# Designing a minibinder against A-type ATP synthase subunit F

The target is subunit F of the A-type ATP synthase from a Candidatus Bathyarchaeota archaeon, or possibly one domain of it.

Target sequence: MGKIAIVADQDTAMLFKLGGIRHTYAVRSQEEVEKVIKEIVEGGDFSVLILMERFAEVVQPLLTRMMKTQKYPIAITIPDRKGPIEKEVDPVFEIIKEALGVELKIKKKG

Its binding site combines largely nonpolar helix and strand surfaces with more polar loops. The binder has 69 residues and three helices.

Starting design: MSKEEIIEKAKRRAKRLKRKLEEAQKKNKDINLSKKELLRAVAGEVLLQFAGYGVDKDDFIEVVKEVMN

The two are predicted to dock like this:
Amino acid sequence: MGKIAIVADQDTAMLFKLGGIRHTYAVRSQEEVEKVIKEIVEGGDFSVLILMERFAEVVQPLLTRMMKTQKYPIAITIPDRKGPIEKEVDPVFEIIKEALGVELKIKKKG
Amino acid sequence: MSKEEIIEKAKRRAKRLKRKLEEAQKKNKDINLSKKELLRAVAGEVLLQFAGYGVDKDDFIEVVKEVMN
Repeated sequence: MGKIAIVADQDTAMLFKLGGIRHTYAVRSQEEVEKVIKEIVEGGDFSVLILMERFAEVVQPLLTRMMKTQKYPIAITIPDRKGPIEKEVDPVFEIIKEALGVELKIKKKG
Repeated sequence: MSKEEIIEKAKRRAKRLKRKLEEAQKKNKDINLSKKELLRAVAGEVLLQFAGYGVDKDDFIEVVKEVMN
């Protein structure tokens, strides 16, 4: 009922998953974004959909059409992040596990 | 970007995301996001802003606490 989905590039989706969001969708193209949006709106029970700004603009016509017959999810846009994203895992995971009560499966190496 | 600039940006971005989620919930009575769901979204945004800049756990805790306060 109160579930959040995020649709984003791979690195952003991974970081939100590390933050605890359970339903993250990594997409690379307009076609993938539209497919995932349809699945989320039609098949998921999501209250909120978070989209990166660059994808939101591209799929706005699709969202407008689908929201004619569907009240949820409510789309929220967040700005894209500029700059490199290094996939370095740091100790912040232990804090997230404690704060959220979520046990994350960290890769076998450091 | 300096560490202090990254921390302040993360605070701004996470507060904005939290406000958007709270506003959506206020305007749509059927949405019932728990504090834990809000925390997860905030944590993800902070991680996104911190990635690649070597910010540590104390900074993460401070930012998340301030945003969720």

All structures and binding outcomes here come from computation, and none has been measured. Each variant carries substitutions in the binder and is compared with the baseline, the best design up to that point.

## L48E

Which is predicted to bind more tightly, the L48E variant or the baseline?

Result: The baseline, by far. Leu48, in the binder's second helix, rests against target Thr12 and Arg81, and its backbone hydrogen-bonds to Arg81. With glutamate, no reliable complex emerges. Burying a charge probably costs more than the nearby arginine can repay.

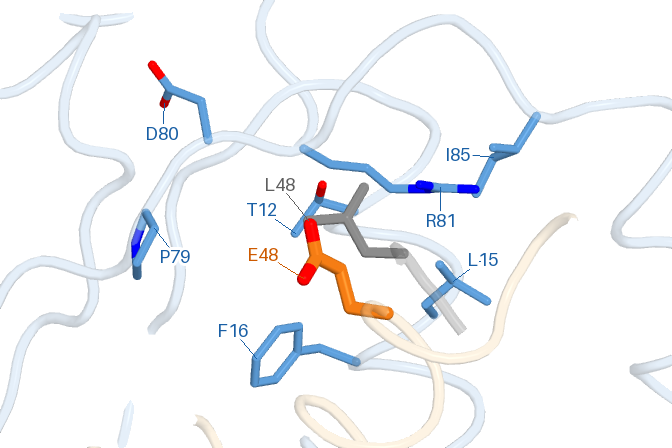
L48E, old side chain gray and new orange, with target residues including Thr12, Leu15 and Arg81 in blue. Throughout, dashed lines are the polar contacts of just the one model drawn; the text follows the consensus of the predictions, so the two can differ.

## N28H and I31V

Is predicted binding preserved with N28H and I31V?

Result: Preserved and improved. In the binder's first loop, histidine keeps asparagine's contacts with target Tyr72 and Ile74, while valine keeps Ser47 and Tyr72 but gives up Ile74. The ring may fit the tyrosine better, but neither substitution can be credited alone. This becomes the baseline.

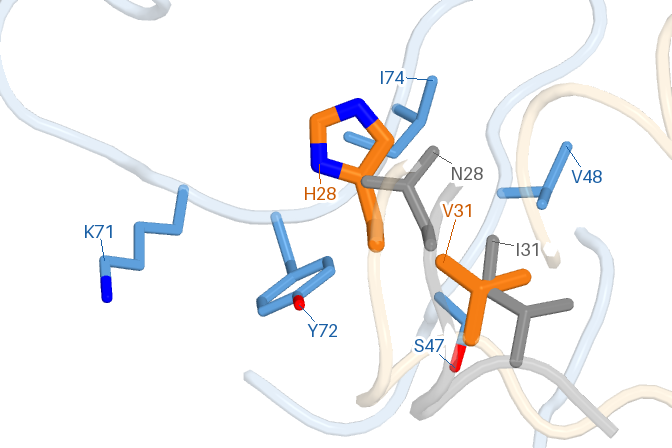
N28H and I31V beside target Ser47, Tyr72 and Ile74.

## K20R and L21A

Do K20R and L21A make a predicted stronger binder, a weaker one, or no change?

Result: A much weaker binder, which cannot be placed with confidence. In the baseline's first helix, Lys20 lies on target Ile76 and hydrogen-bonds to the Thr77 backbone, while Leu21 covers Val48 and Ile76. Alanine may leave that nonpolar patch unfilled, though this pair cannot separate the effects.

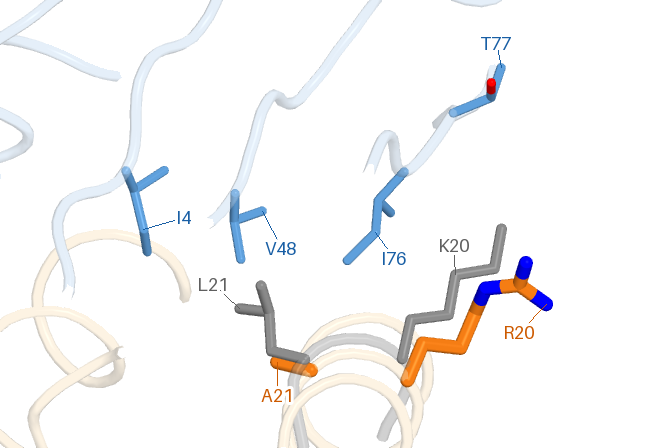
K20R and L21A laid onto the baseline's pose, near target Val48, Ile76 and Thr77.

## V31A

Does V31A or the baseline bind better in the model?

Result: The baseline does. Alanine trades valine's packing against target Ser47 and Tyr72 for a backbone hydrogen bond to Ser47, and binder Asp30 loses a hydrogen bond to Tyr72. The loop seems to need more bulk here.

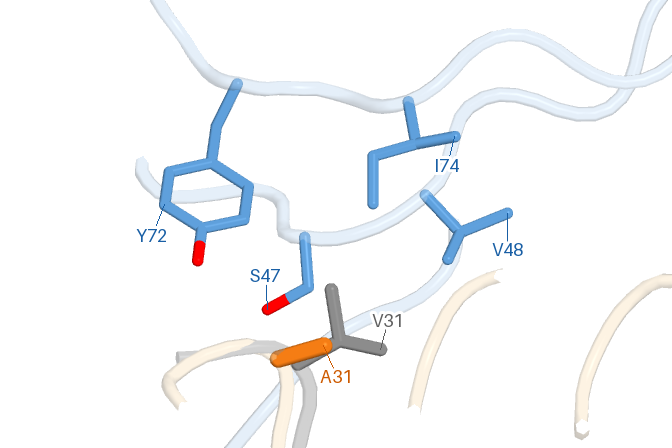
V31A near target Ser47, Val48 and Tyr72.

## Y53H

Does computed binding survive Y53H?

Result: Yes, essentially unchanged. This loop tyrosine only grazes target Arg81, whereas histidine hydrogen-bonds to it. The bond may merely replace one with water.

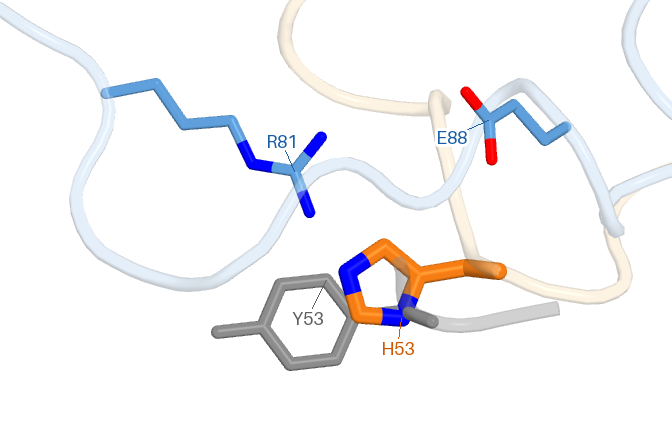
Y53H with target Arg81 and Glu88.

## V55F

Is V55F expected to bind more strongly, more weakly or equally?

Result: About equally. Both side chains only brush target Val92 from their loop, so the larger ring finds little to cover.

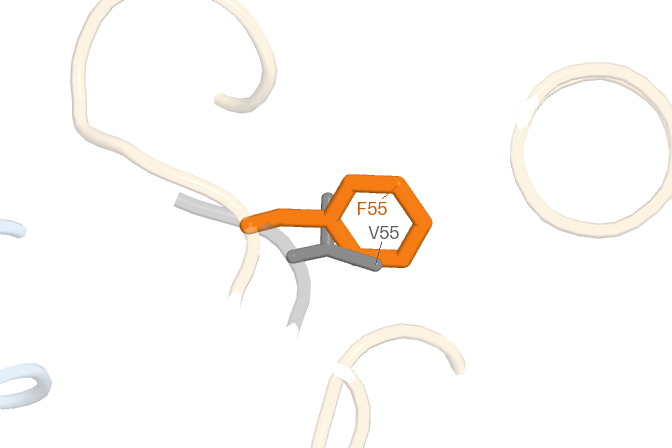
V55F, with no target residue close enough to draw.

## D30G

Which has the tighter predicted binding, D30G or the baseline?

Result: The D30G variant. Glycine gives up aspartate's side-chain hydrogen bond and packing with target Tyr72 but keeps the backbone bond. Binder Val31 now reaches target Val48, and binder Phe60 reaches Leu100. Glycine's flexibility may let the loop settle better. The substitution joins the baseline.

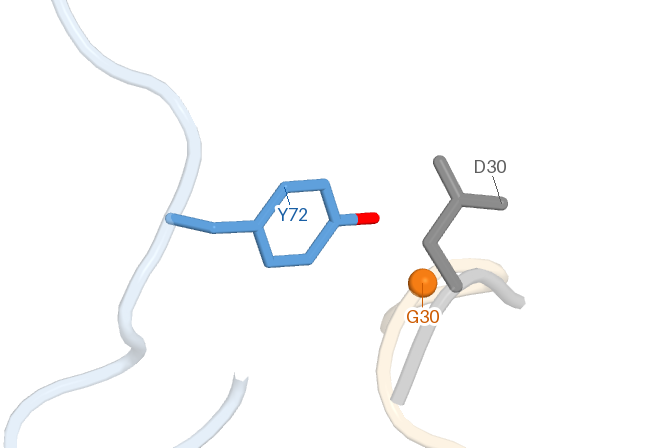
D30G beside target Tyr72.

## K20R

Does modelled binding hold up with K20R alone?

Result: Yes, at about the same level. Arginine reproduces lysine's contact with target Ile76 and its bond to the Thr77 backbone. This points to L21A as the likely cause of the earlier pair's loss, although the baseline has since changed.

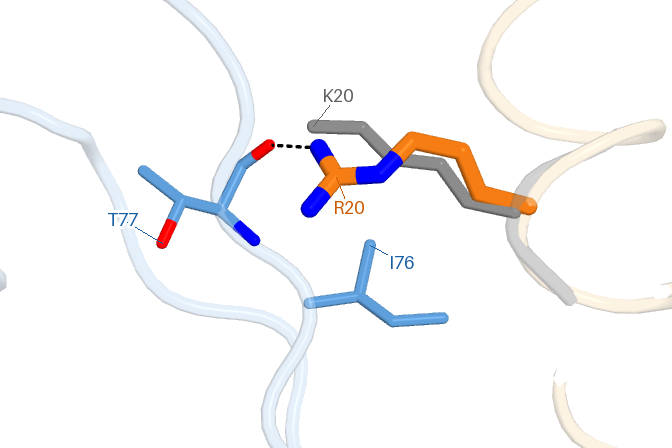
K20R with target Ile76 and Thr77.

## K9R and A51S

Are K9R and A51S predicted to strengthen binding, weaken it or leave it alone?

Result: No real change. Lys9, in the first helix, skims target Lys82; arginine instead touches Arg81, bringing like charges together. Serine keeps loop residue Ala51's contact with target Leu15 and backbone bond to Arg81, adding Ile85 and a bond to the Glu86 backbone. Gains and costs may cancel.

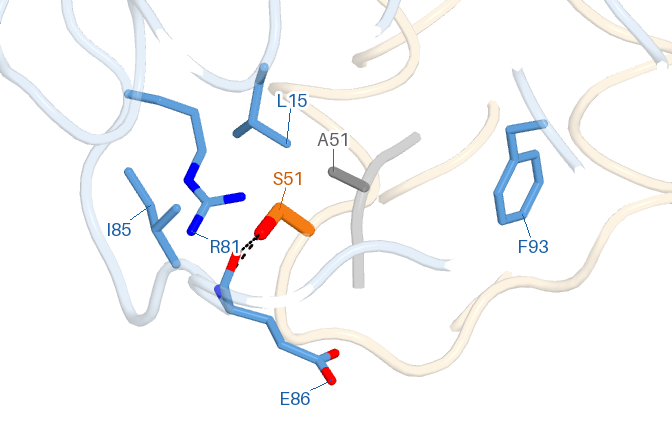
A51S among target Leu15, Arg81, Ile85 and Glu86.

## H28L

Between H28L and the baseline, which is the better predicted binder?

Result: The baseline. Leucine touches target Tyr72 and Ile74 as histidine does, but binder Val31 loses Val48, while binder Ala24 gains Ile74. A flat, polar side chain may suit this loop better than a purely greasy one.

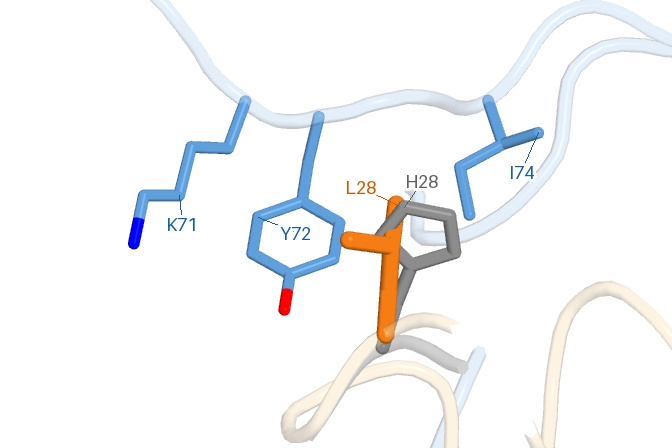
H28L near target Tyr72 and Ile74.

## R13M and A51M

Is computed binding maintained with R13M and A51M?

Result: Yes, essentially. Met13, in the first helix, lies on target Pro79 as arginine does. Met51 keeps alanine's contacts and extends to target Ile85, Val89 and Val92, yet the pair shows no net benefit.

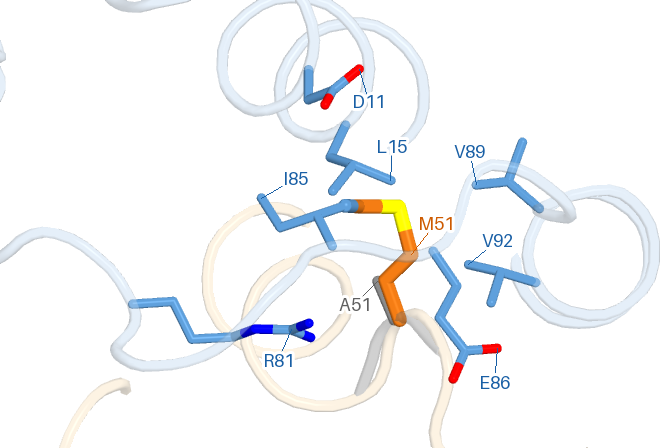
A51M with target Leu15, Ile85, Val89 and Val92.

## A51V

Where does the prediction place A51V: stronger, weaker or unchanged?

Result: Much weaker. Valine keeps target Leu15 and the backbone bond to Arg81 and adds Ile85, so the contacts do not explain the drop. Since serine and methionine are tolerated in their paired variants, branching beside the backbone is a likelier problem than size.

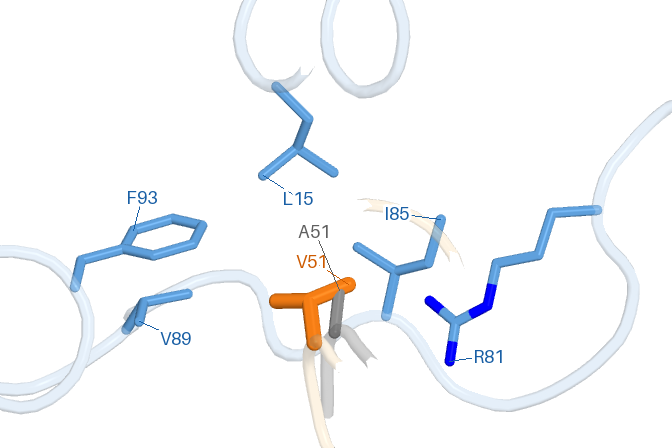
A51V near target Leu15, Arg81 and Ile85.

## L48P and V55A

Which should bind more tightly in the model, L48P with V55A or the baseline?

Result: The baseline, by a wide margin. Proline loses leucine's contact with target Thr12 and backbone bond to Arg81, and binder Ala51 lets go of Leu15 and Arg81. Position 55 has no lasting contact either way, so proline distorting the second helix is the likelier cause.

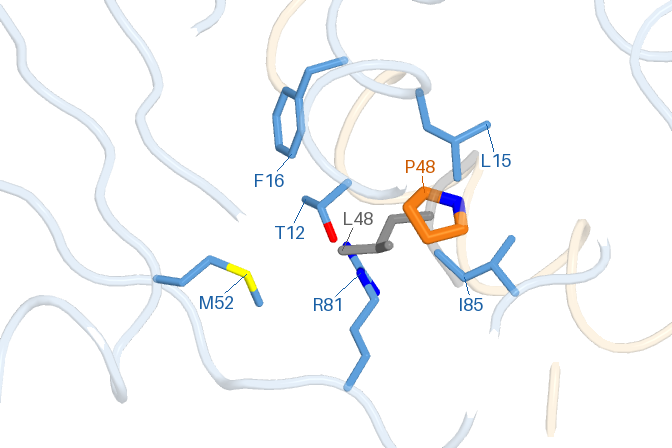
L48P among target Thr12, Leu15 and Arg81.

## R40A and F60V

Do R40A and F60V preserve predicted binding?

Result: Yes, essentially. In the second helix, alanine keeps arginine's contacts with target Gly20 and Ile21 without placing a positive charge near Arg22. In the third, valine keeps phenylalanine's contact with target Ile96 but loses Leu100; binder Glu45 also leaves Phe16. Reduced repulsion may offset reduced packing.

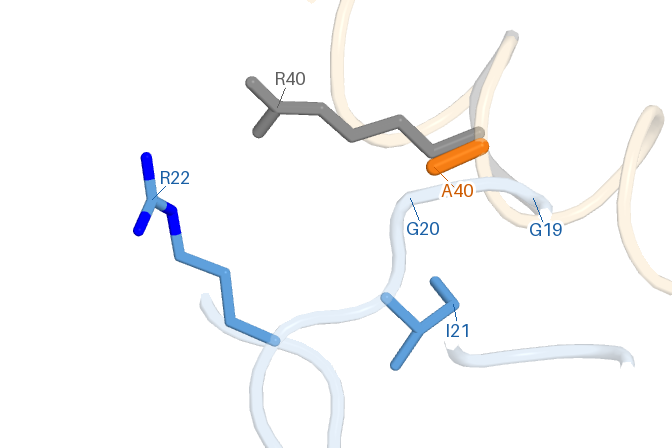
R40A beside target Gly20, Ile21 and Arg22.

## E37D

Is E37D a stronger, weaker or equivalent binder by computation?

Result: Equivalent. Glu37, in the second helix, touches target Gly2, while the shorter aspartate just grazes Lys3 and Ile4. Binder Leu33 loses Gly2 and binder Phe60 loses Leu100, suggesting these contacts contribute little.

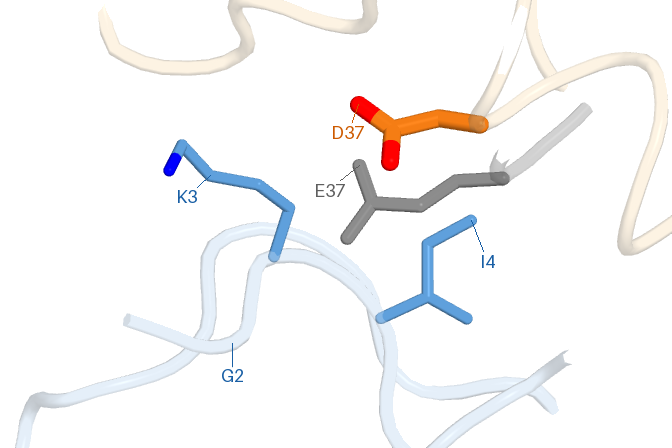
E37D near target Gly2, Lys3 and Ile4.

## I6V and K26R

Does the prediction prefer I6V with K26R, or the baseline?

Result: Neither; they look equivalent. Both substitutions are conservative, and neither first-helix position holds a consistent contact with the target before or after.

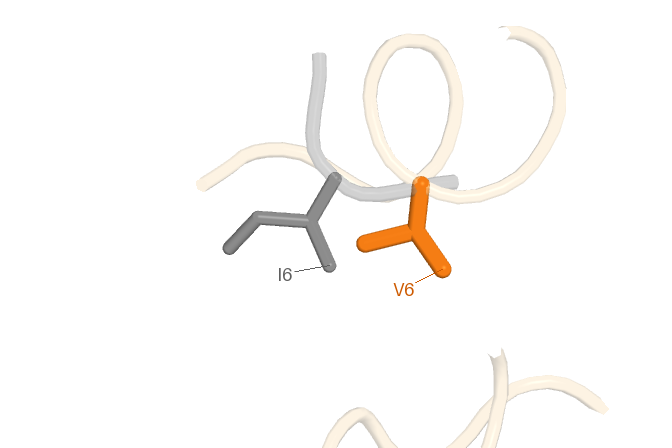
I6V, with no target residue near enough to show.

## A43P and L48T

Is modelled binding retained with A43P and L48T?

Result: No, it is reduced. Pro43 keeps alanine's contact with target Gly19 and adds Leu100. Thr48 keeps Leu15 and Arg81 but swaps Thr12 for Phe16. Proline could strain the second helix, and threonine offers less nonpolar surface than leucine; either or both may be responsible.

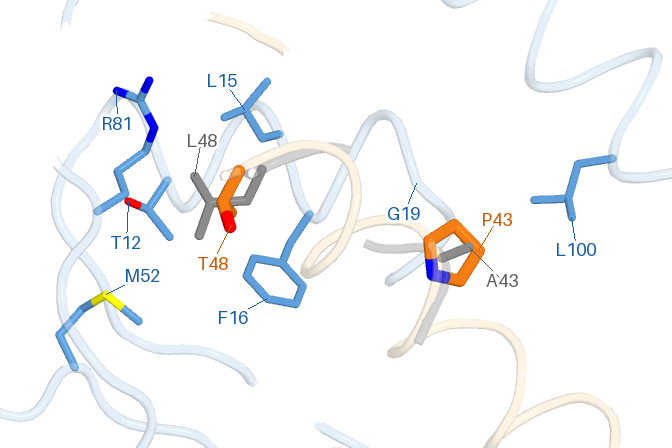
A43P and L48T with target Thr12, Leu15, Phe16, Gly19, Arg81 and Leu100.

## K20L

Is K20L predicted to be stronger, weaker or no different?

Result: No different. Leucine stays on target Ile76 but cannot make lysine's bond to the Thr77 backbone. Binder Arg16 takes over that bond, which may compensate.

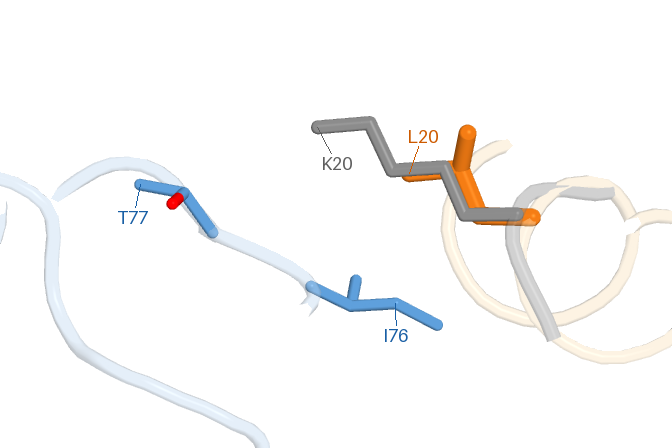
K20L beside target Ile76 and Thr77.

## What the target wants

The best design carries N28H, D30G and I31V. It is predicted to bind better than the starting design, through a confidently modelled interface.

Final design: MSKEEIIEKAKRRAKRLKRKLEEAQKKHKGVNLSKKELLRAVAGEVLLQFAGYGVDKDDFIEVVKEVMN

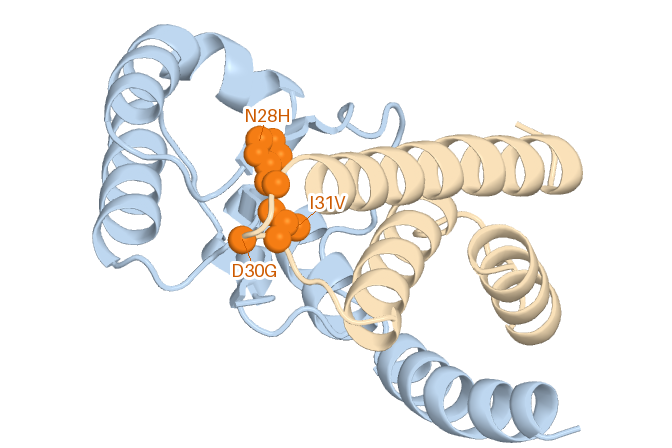
The final complex, with the target pale blue, the binder pale orange and the changed side chains as orange spheres.

The predictions favor nonpolar anchors: binder Leu48 against target Thr12, Leu15 and Arg81, and probably binder Leu21 over target Val48 and Ile76. Binder positions 48 and 51 also hold Arg81 through backbone hydrogen bonds, and alanine suffices at 51. Around target Tyr72, they favor a binder loop with histidine at 28, glycine at 30 and valine at 31.

Binder positions 20, 37, 53 and 55 tolerate the substitutions tried, and extra contacts alone do not ensure better predicted binding. The predictions argue against glutamate at 48, valine at 51, leucine at 28 and alanine at 31. More tentatively, they disfavor shrinking Leu21 or putting proline in the second helix.